User: The target is an acyl-CoA thioester hydrolase from an unclassified Gillisia. Where does this 71-residue minibinder sit on it?

Target: MKSHQTYVKVRYAETDQMGVVHHGNYAQYLEMARIDWLEELGVSYGSMEKDGIMLPVYVMSFKFLQPAHFEDTLRIETKLMELPRVKIGFEYTIYNQNEQLITTASTVLVFMDSITKRPVRCPQFLLEKLKD

Starting binder: SKKEKLYKYTETIYDKNGKELVRLEAIYDEKGNVLEIYVKFSEGNVDLELIKNPSSVIMKFLKSLKEAIKQ

This is the structural model for those sequences.
């Protein structure tokens, strides 16, 4: 599957007093990465929201292999799990600036109608870009 | 040479009607290092304001997640 790389510099607010990234802050790194992944295909969250489609998180999973620190530059490799139907899944691999493996993760999100709050199928325009 | 012992922490957060909203599972080692976290949101979007008495790495994770979800 097509992969995309996102670079994130760890900010002070994301770390504890020892300069180590709090585990929960990885969720925002994953969000940045999947937004970038979609934008590389020409798809934005903003355009989906104008079409009445939300993409909330259903499942998140993390394996923490070693800590990230304040001012690290994280390289996040994002891959699509499979062609989506109602859910879209991503796999993430996170490296630091020394190419050391920091964390692996995954998310599953659900396409939802923003008004009814019910699941819907992946928009046709996105599905067509994924099959190319 | 000795096998490292792992521990599992599980927390489930329910709505006012007793329906599961969020399920969290964490695996950690004897030194207290968190090795894995799994989170499932039963409704897709969850109002994390319902979380009371944050006291652990797990609750710090939920707080950080709340900030990311708002975006």
């Amino acid at each position: 599957m097509k992969s995309h790389q996102t670079y994130v510099k760890v900010r002070y607010a994301e770390t504890d007093q020892m300069g180590v990234v709090h585990h929960g802050n990885y969720a925002q790194y994953l969000e940045m990465a999947r937004i970038d992944w979609l934008e590389e295909l020409g798809v934005s969250y903003g355009s989906m929201e104008k079409d009445g489609i939300m993409l909330p998180v259903y499942v998140m999973s993390f394996k923490f292999l070693q800590p990230a620190h304040f001012e690290d530059t994280l390289r996040i490799e994002t891959k699509l799990m499979e062609l989506p139907r109602v859910k879209i899944g991503f796999e993430y691999t996170i490296y630091n600036q020394n190419e050391q493996l920091i964390t692996t993760a995954s998310t599953v999100l659900v396409f939802m109608d923003s008004i009814t709050k019910r699941p819907v199928r992946c928009p046709q325009f996105l599905l067509e870009k994924l099959k190319d | 040479s000795k096998k490292e012992k792992l521990y599992k922490y599980t927390e489930t957060i329910y709505d006012k009607n007793g329906k599961e909203l969020v399920r969290l599972e964490a695996i950690y080692d004897e030194k207290g290092n968190v090795l894995e976290i799994y989170v499932k949101f039963s409704e897709g979007n969850v109002d994390l304001e319902l979380i009371k008495n944050p006291s652990s790495v797990i609750m710090k994770f939920l707080k950080s997640l709340k900030e990311a979800i708002k975006q």

Expert: It lies along an exposed strand edge and the helical surface beside it. All structures and outcomes here are computed, not measured. In the binder's third strand, L35, I37, V39 and F41 form backbone hydrogen bonds with target F64, F62, M60 and Y58, respectively. The binder's helix rests against target H23, G24, A27, Q28, M60 and F62. This design is the initial running best.

User: Is Q71A an improvement over the running best?

Expert: No, it is predicted to be on par. The binder's terminal glutamine only grazes target E31, and alanine only grazes target Y45 and E49, so this end seems to contribute little. The swap is dropped.

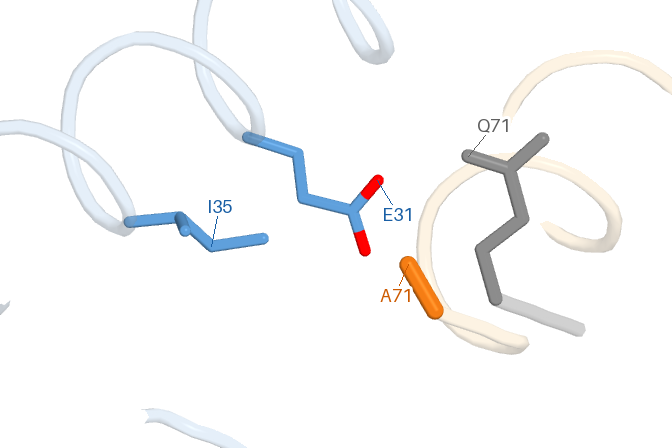
Q71A near target E31 and I35, with the old side chain gray, the new one orange and target residues blue. Here and below, any dashes link polar atoms that lie close in one sampled model; the text follows the consensus of the predictions, so the two can differ.

User: With K60D, does the binder become more or less sticky?

Expert: It is modelled as about equally sticky. Lysine in the binder's helix brushes target H22, while aspartate has no steady contact. Charge seems unimportant here, and K60 stays.

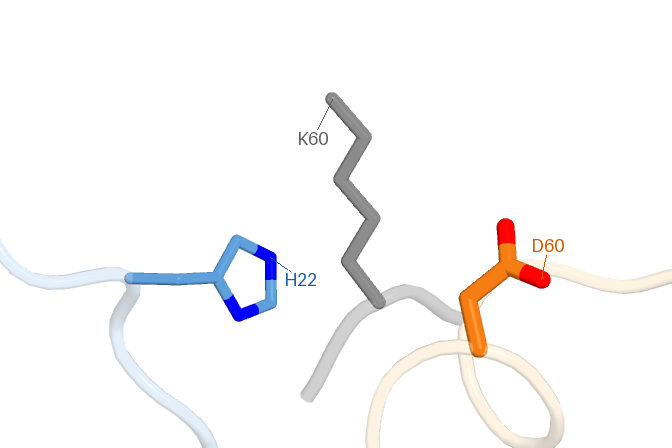
K60D beside target H22.

User: Imagine changing only S64Y. How would affinity compare?

Expert: Predicted affinity is roughly unchanged. The helix serine touches target G24, and the larger tyrosine also reaches target H22 and N25. The added contact brings no evident benefit, so the swap is dropped.

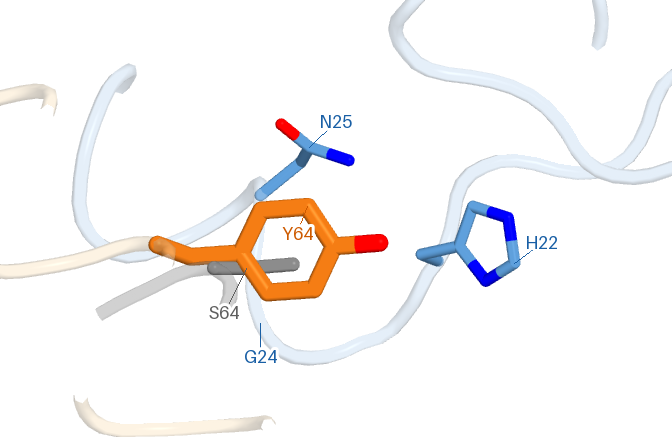
S64Y with target H22, G24 and N25.

User: Compared with the running best, does L35W improve binding?

Expert: No, computed binding is similar, and L35 stays. Either strand residue bonds to target F64 through its backbone, which needs no particular side chain. Binder I37 gains contact with target H23, to little effect.

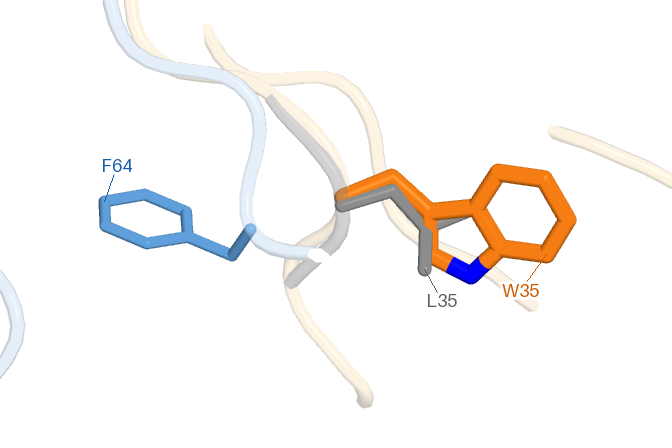
L35W beside target F64.

User: What's the likely effect of A68Q?

Expert: No real change is predicted. This helix position trades target A27 and Q28 for E31. Binder F61 gains target M60 while binder S64 loses target G24, so the changes may cancel. A68 stays.

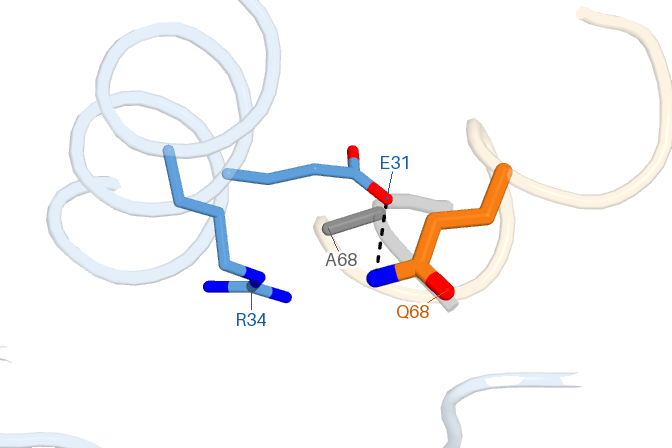
A68Q near target E31 and R34, with the old binder laid onto the new pose.

User: Is V46F an improvement over the running best?

Expert: Yes, a large predicted improvement. Valine in this binder loop has no steady target contact, whereas phenylalanine lies against target P56 and M112. Its ring probably covers a hydrophobic patch that valine cannot reach.

The pose also shifts. Binder E43 forms a salt bridge with target K87, and binder V39 and I51 settle against target M60 and P56, respectively. Binder F61 loses target H23 and G24, and binder S64 also leaves G24. The V46F design becomes the running best.

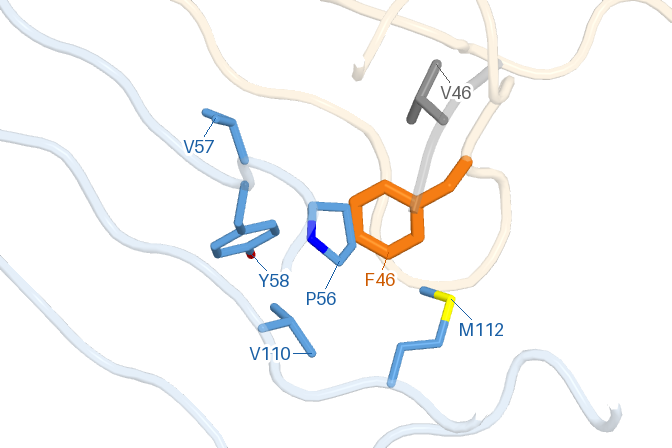
V46F with target P56, V57, Y58, V110 and M112, with the old binder laid onto the new pose.

User: Does V34A/V39F make the binder more or less sticky?

Expert: Much less sticky, by prediction, so both swaps are dropped. Binder loop residue V34 nestles against target H23 and F64, which alanine hardly reaches. On the binder's strand, F39 keeps valine's backbone bond and contact with target M60. Lost packing at 34 or crowding at 39 could be responsible, but the trial doesn't separate them.

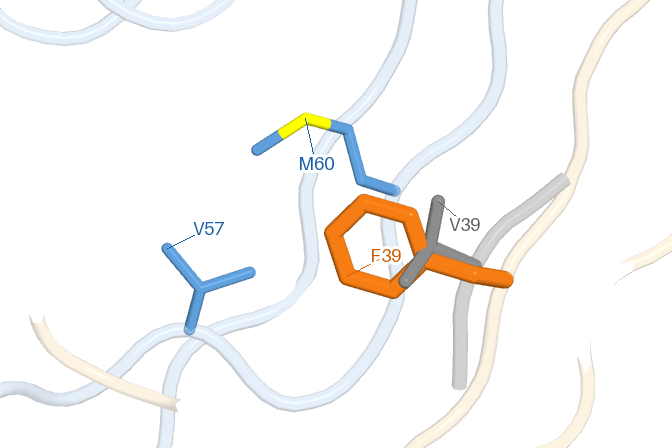
V39F with target V57 and M60.

User: Suppose the only difference is K52R/M59I. How would affinity compare?

Expert: Expected affinity is comparable. Both swaps sit in the binder's helix. K52 has no steady contact, while arginine forms a salt bridge with target E49. Binder M59 touches target H22, G24 and N25, and isoleucine loses N25. The effects may offset or both be small, and neither swap is kept.

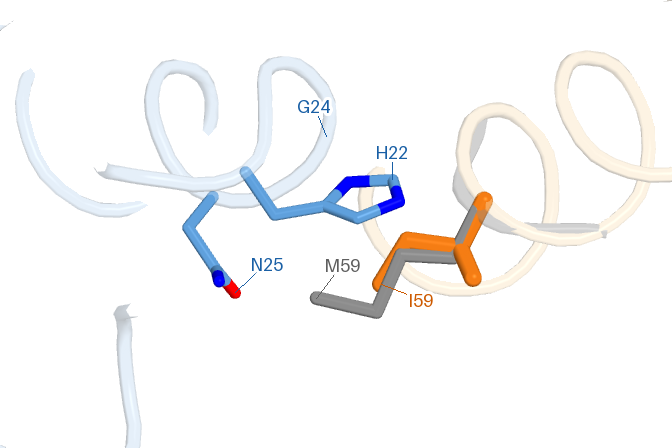
M59I with target H22, G24 and N25.

User: Does V34I/E43K bind better than the running best?

Expert: No, predicted binding is on a par, and neither loop swap is kept. Isoleucine preserves valine's hydrophobic contact with target H23 and F64. Lysine still touches target Y58 but loses glutamate's salt bridge to target K87, suggesting that the bridge is dispensable.

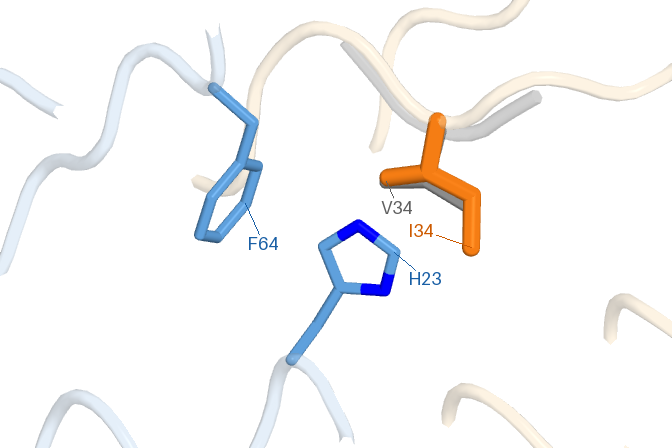
V34I with target H23 and F64.

User: What's the likely effect of F41I?

Expert: A large predicted loss in binding, so F41 stays. On the binder's strand, isoleucine keeps the contact with target V57 and the backbone bond to target Y58, but loses phenylalanine's packing against Y58.

The pose shifts, separating binder E43 from target Y58 and K87, and binder F46 from target M112. Binder K60 gains target H22 and binder F61 gains target G24 and F62, without making up the loss. The ring at 41 may help hold the neighbouring loop against the target.

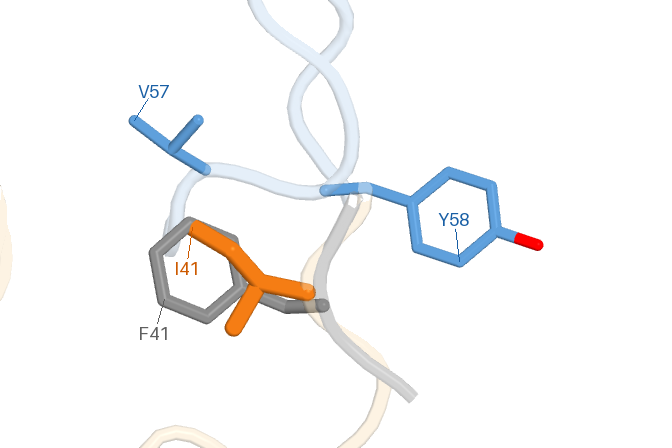
F41I with target V57 and Y58.

User: Is F41W an improvement over the running best?

Expert: No, it is modelled as on par and isn't kept. Tryptophan retains the backbone bond and the packing against target V57 and Y58. It also reaches target M60, while binder V39 loses its packing there. A larger aromatic apparently does the same job.

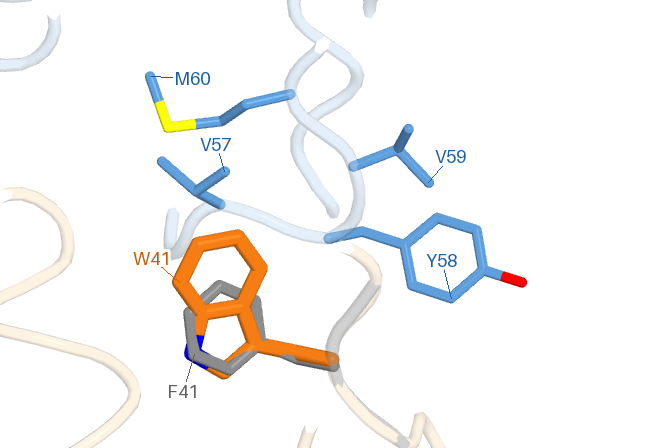
F41W with target V57, Y58, V59 and M60.

User: With K40Y, is the binder more or less sticky?

Expert: About equally sticky in the prediction. The strand lysine lies across target Y58 and V59, and tyrosine keeps only V59. Binder Y38 moves from target V59 to S61, and binder L48 gains target M54. This face of the strand seems adaptable, and K40 stays.

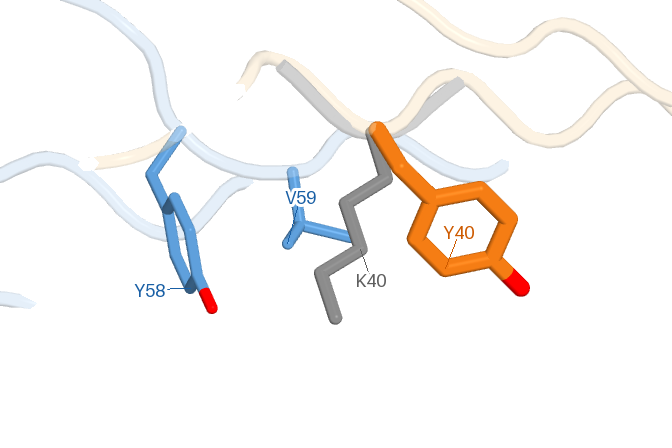
K40Y with target Y58 and V59.

User: Imagine a version differing only by V39A/I51W. How would affinity compare?

Expert: Computed affinity is roughly unchanged, so neither swap is kept. On the strand, alanine keeps the backbone bond to target M60 but loses valine's packing. In the helix, tryptophan touches target P56 as isoleucine does, and binder F46 gains target M54. The valine side chain at 39 looks dispensable, unless tryptophan compensates.

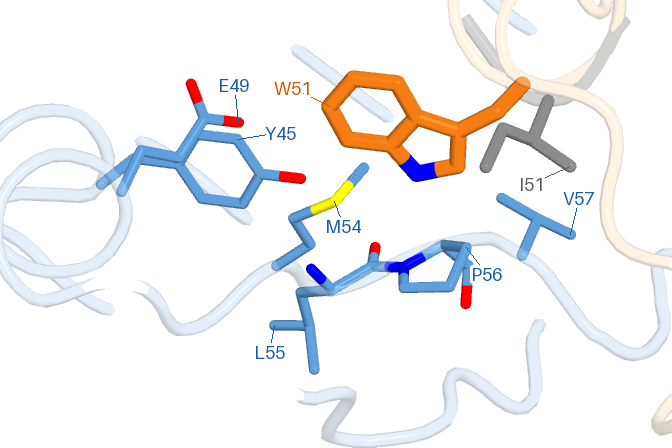
I51W with target Y45, E49, M54, L55, P56 and V57.

User: Compared with the running best, does E36Q/F41M improve binding?

Expert: No, predicted binding declines sharply, and both strand swaps are dropped. Glutamine keeps glutamate's contact with target K63. Methionine keeps target V57 and the backbone bond, but no longer rests against target Y58.

The pose shifts. Binder I37, V39 and E43 lose packing with target F62, M60 and Y58, respectively, while binder F61 gains target H23, G24 and F62. The resemblance to F41I suggests the missing ring matters, though E36Q could contribute.

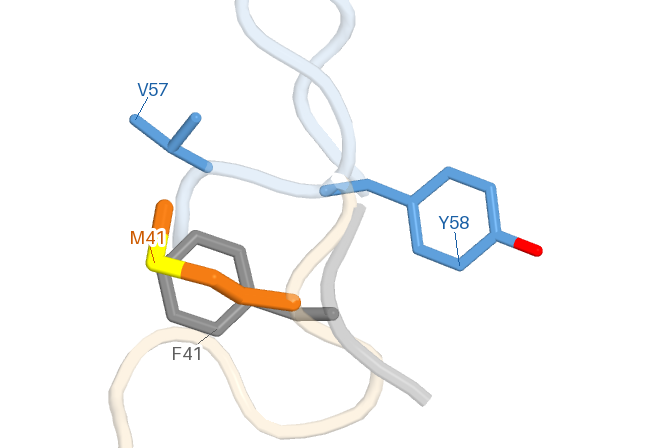
F41M with target V57 and Y58.

User: What's the likely effect of E36W?

Expert: No real change is expected. Both side chains lie against target K63, so this strand position doesn't appear to need a negative charge. Binder E36 stays.

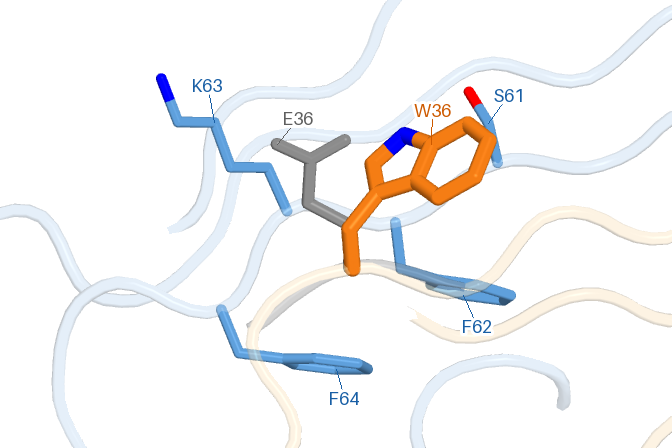
E36W with target S61, F62, K63 and F64.

User: Is P54T/M59K an improvement over the running best?

Expert: Yes, a predicted improvement. In the binder's helix, P54 touches target A27 and M60, and threonine keeps only M60. Lysine retains methionine's contacts with target H22 and G24, and replaces its packing against target N25 with a hydrogen bond. Binder F46 gains target V110, binder L48 gains target M54 and P56, and binder V39 loses packing with target M60.

Lysine's amine may suit this polar spot, and removing proline may let the helix settle, but neither swap is tested alone. Both join the running best.

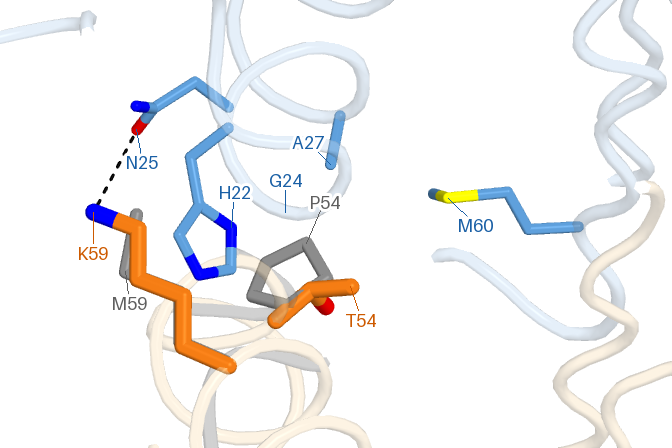
P54T/M59K with target H22, G24, N25, A27 and M60.

User: Does S55N/I58Q make the binder more or less sticky?

Expert: Much less sticky, as modelled, so neither helix swap is kept. Binder S55 hydrogen-bonds to the backbone of target G24 and touches target Q28, while asparagine makes no lasting contact. Binder I58 meets target G24 and F62, and glutamine loses F62. Binder F46, L48 and K59 also lose target V110, P56 and H22, respectively. Asparagine may be too large, or glutamine too polar beside an aromatic ring, and both could contribute.

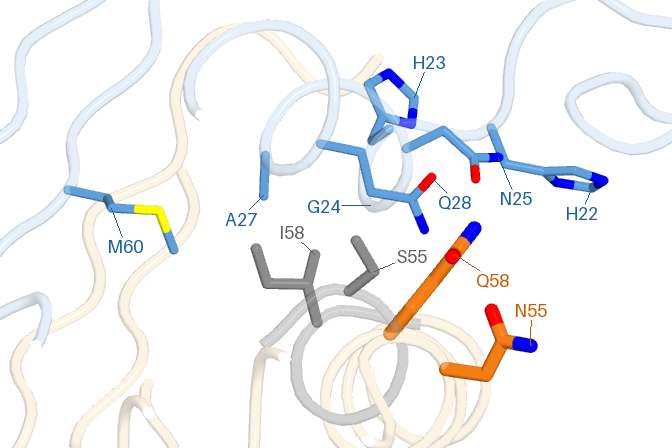
S55N/I58Q with target H22, H23, G24, N25, A27, Q28 and M60.

User: Which design is best overall?

Expert: The one carrying V46F/P54T/M59K. It is predicted to bind far better than the start, and its interface is modelled with confidence.

Final binder: SKKEKLYKYTETIYDKNGKELVRLEAIYDEKGNVLEIYVKFSEGNFDLELIKNTSSVIKKFLKSLKEAIKQ

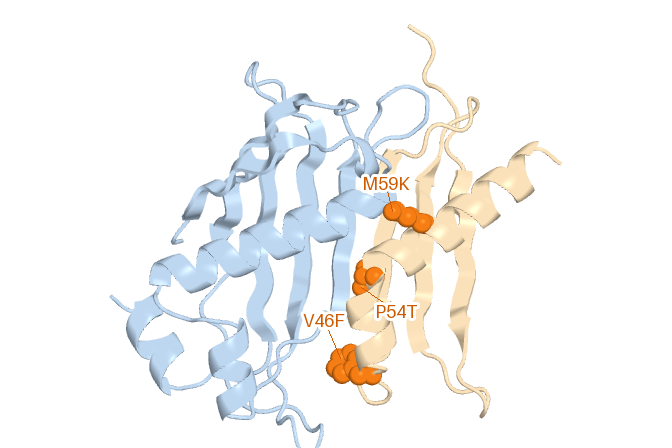
The whole final complex, with the target pale blue, the binder pale orange and side chains that differ from the start as orange spheres.

User: What does this target want from a binder?

Expert: The predictions favor a strand that pairs with the target's Y58 to F64 edge through the backbone of binder positions 35, 37, 39 and 41. They favor an aromatic at binder 41, phenylalanine or tryptophan, against target V57 and Y58. Phenylalanine at binder 46, over the hydrophobic patch around target P56 and M112, gives the clearest predicted gain.

Paired swaps support the rest less firmly. They favor valine or isoleucine at binder 34 and, in the helix, threonine at 54 together with lysine at 59, a small hydrogen-bonding serine at 55, and hydrophobic isoleucine at 58.

The predictions argue against removing the ring at binder 41, and against V34A/V39F and S55N/I58Q. Extra bulk at binder 35, 36, 40 or 64 brings no predicted benefit.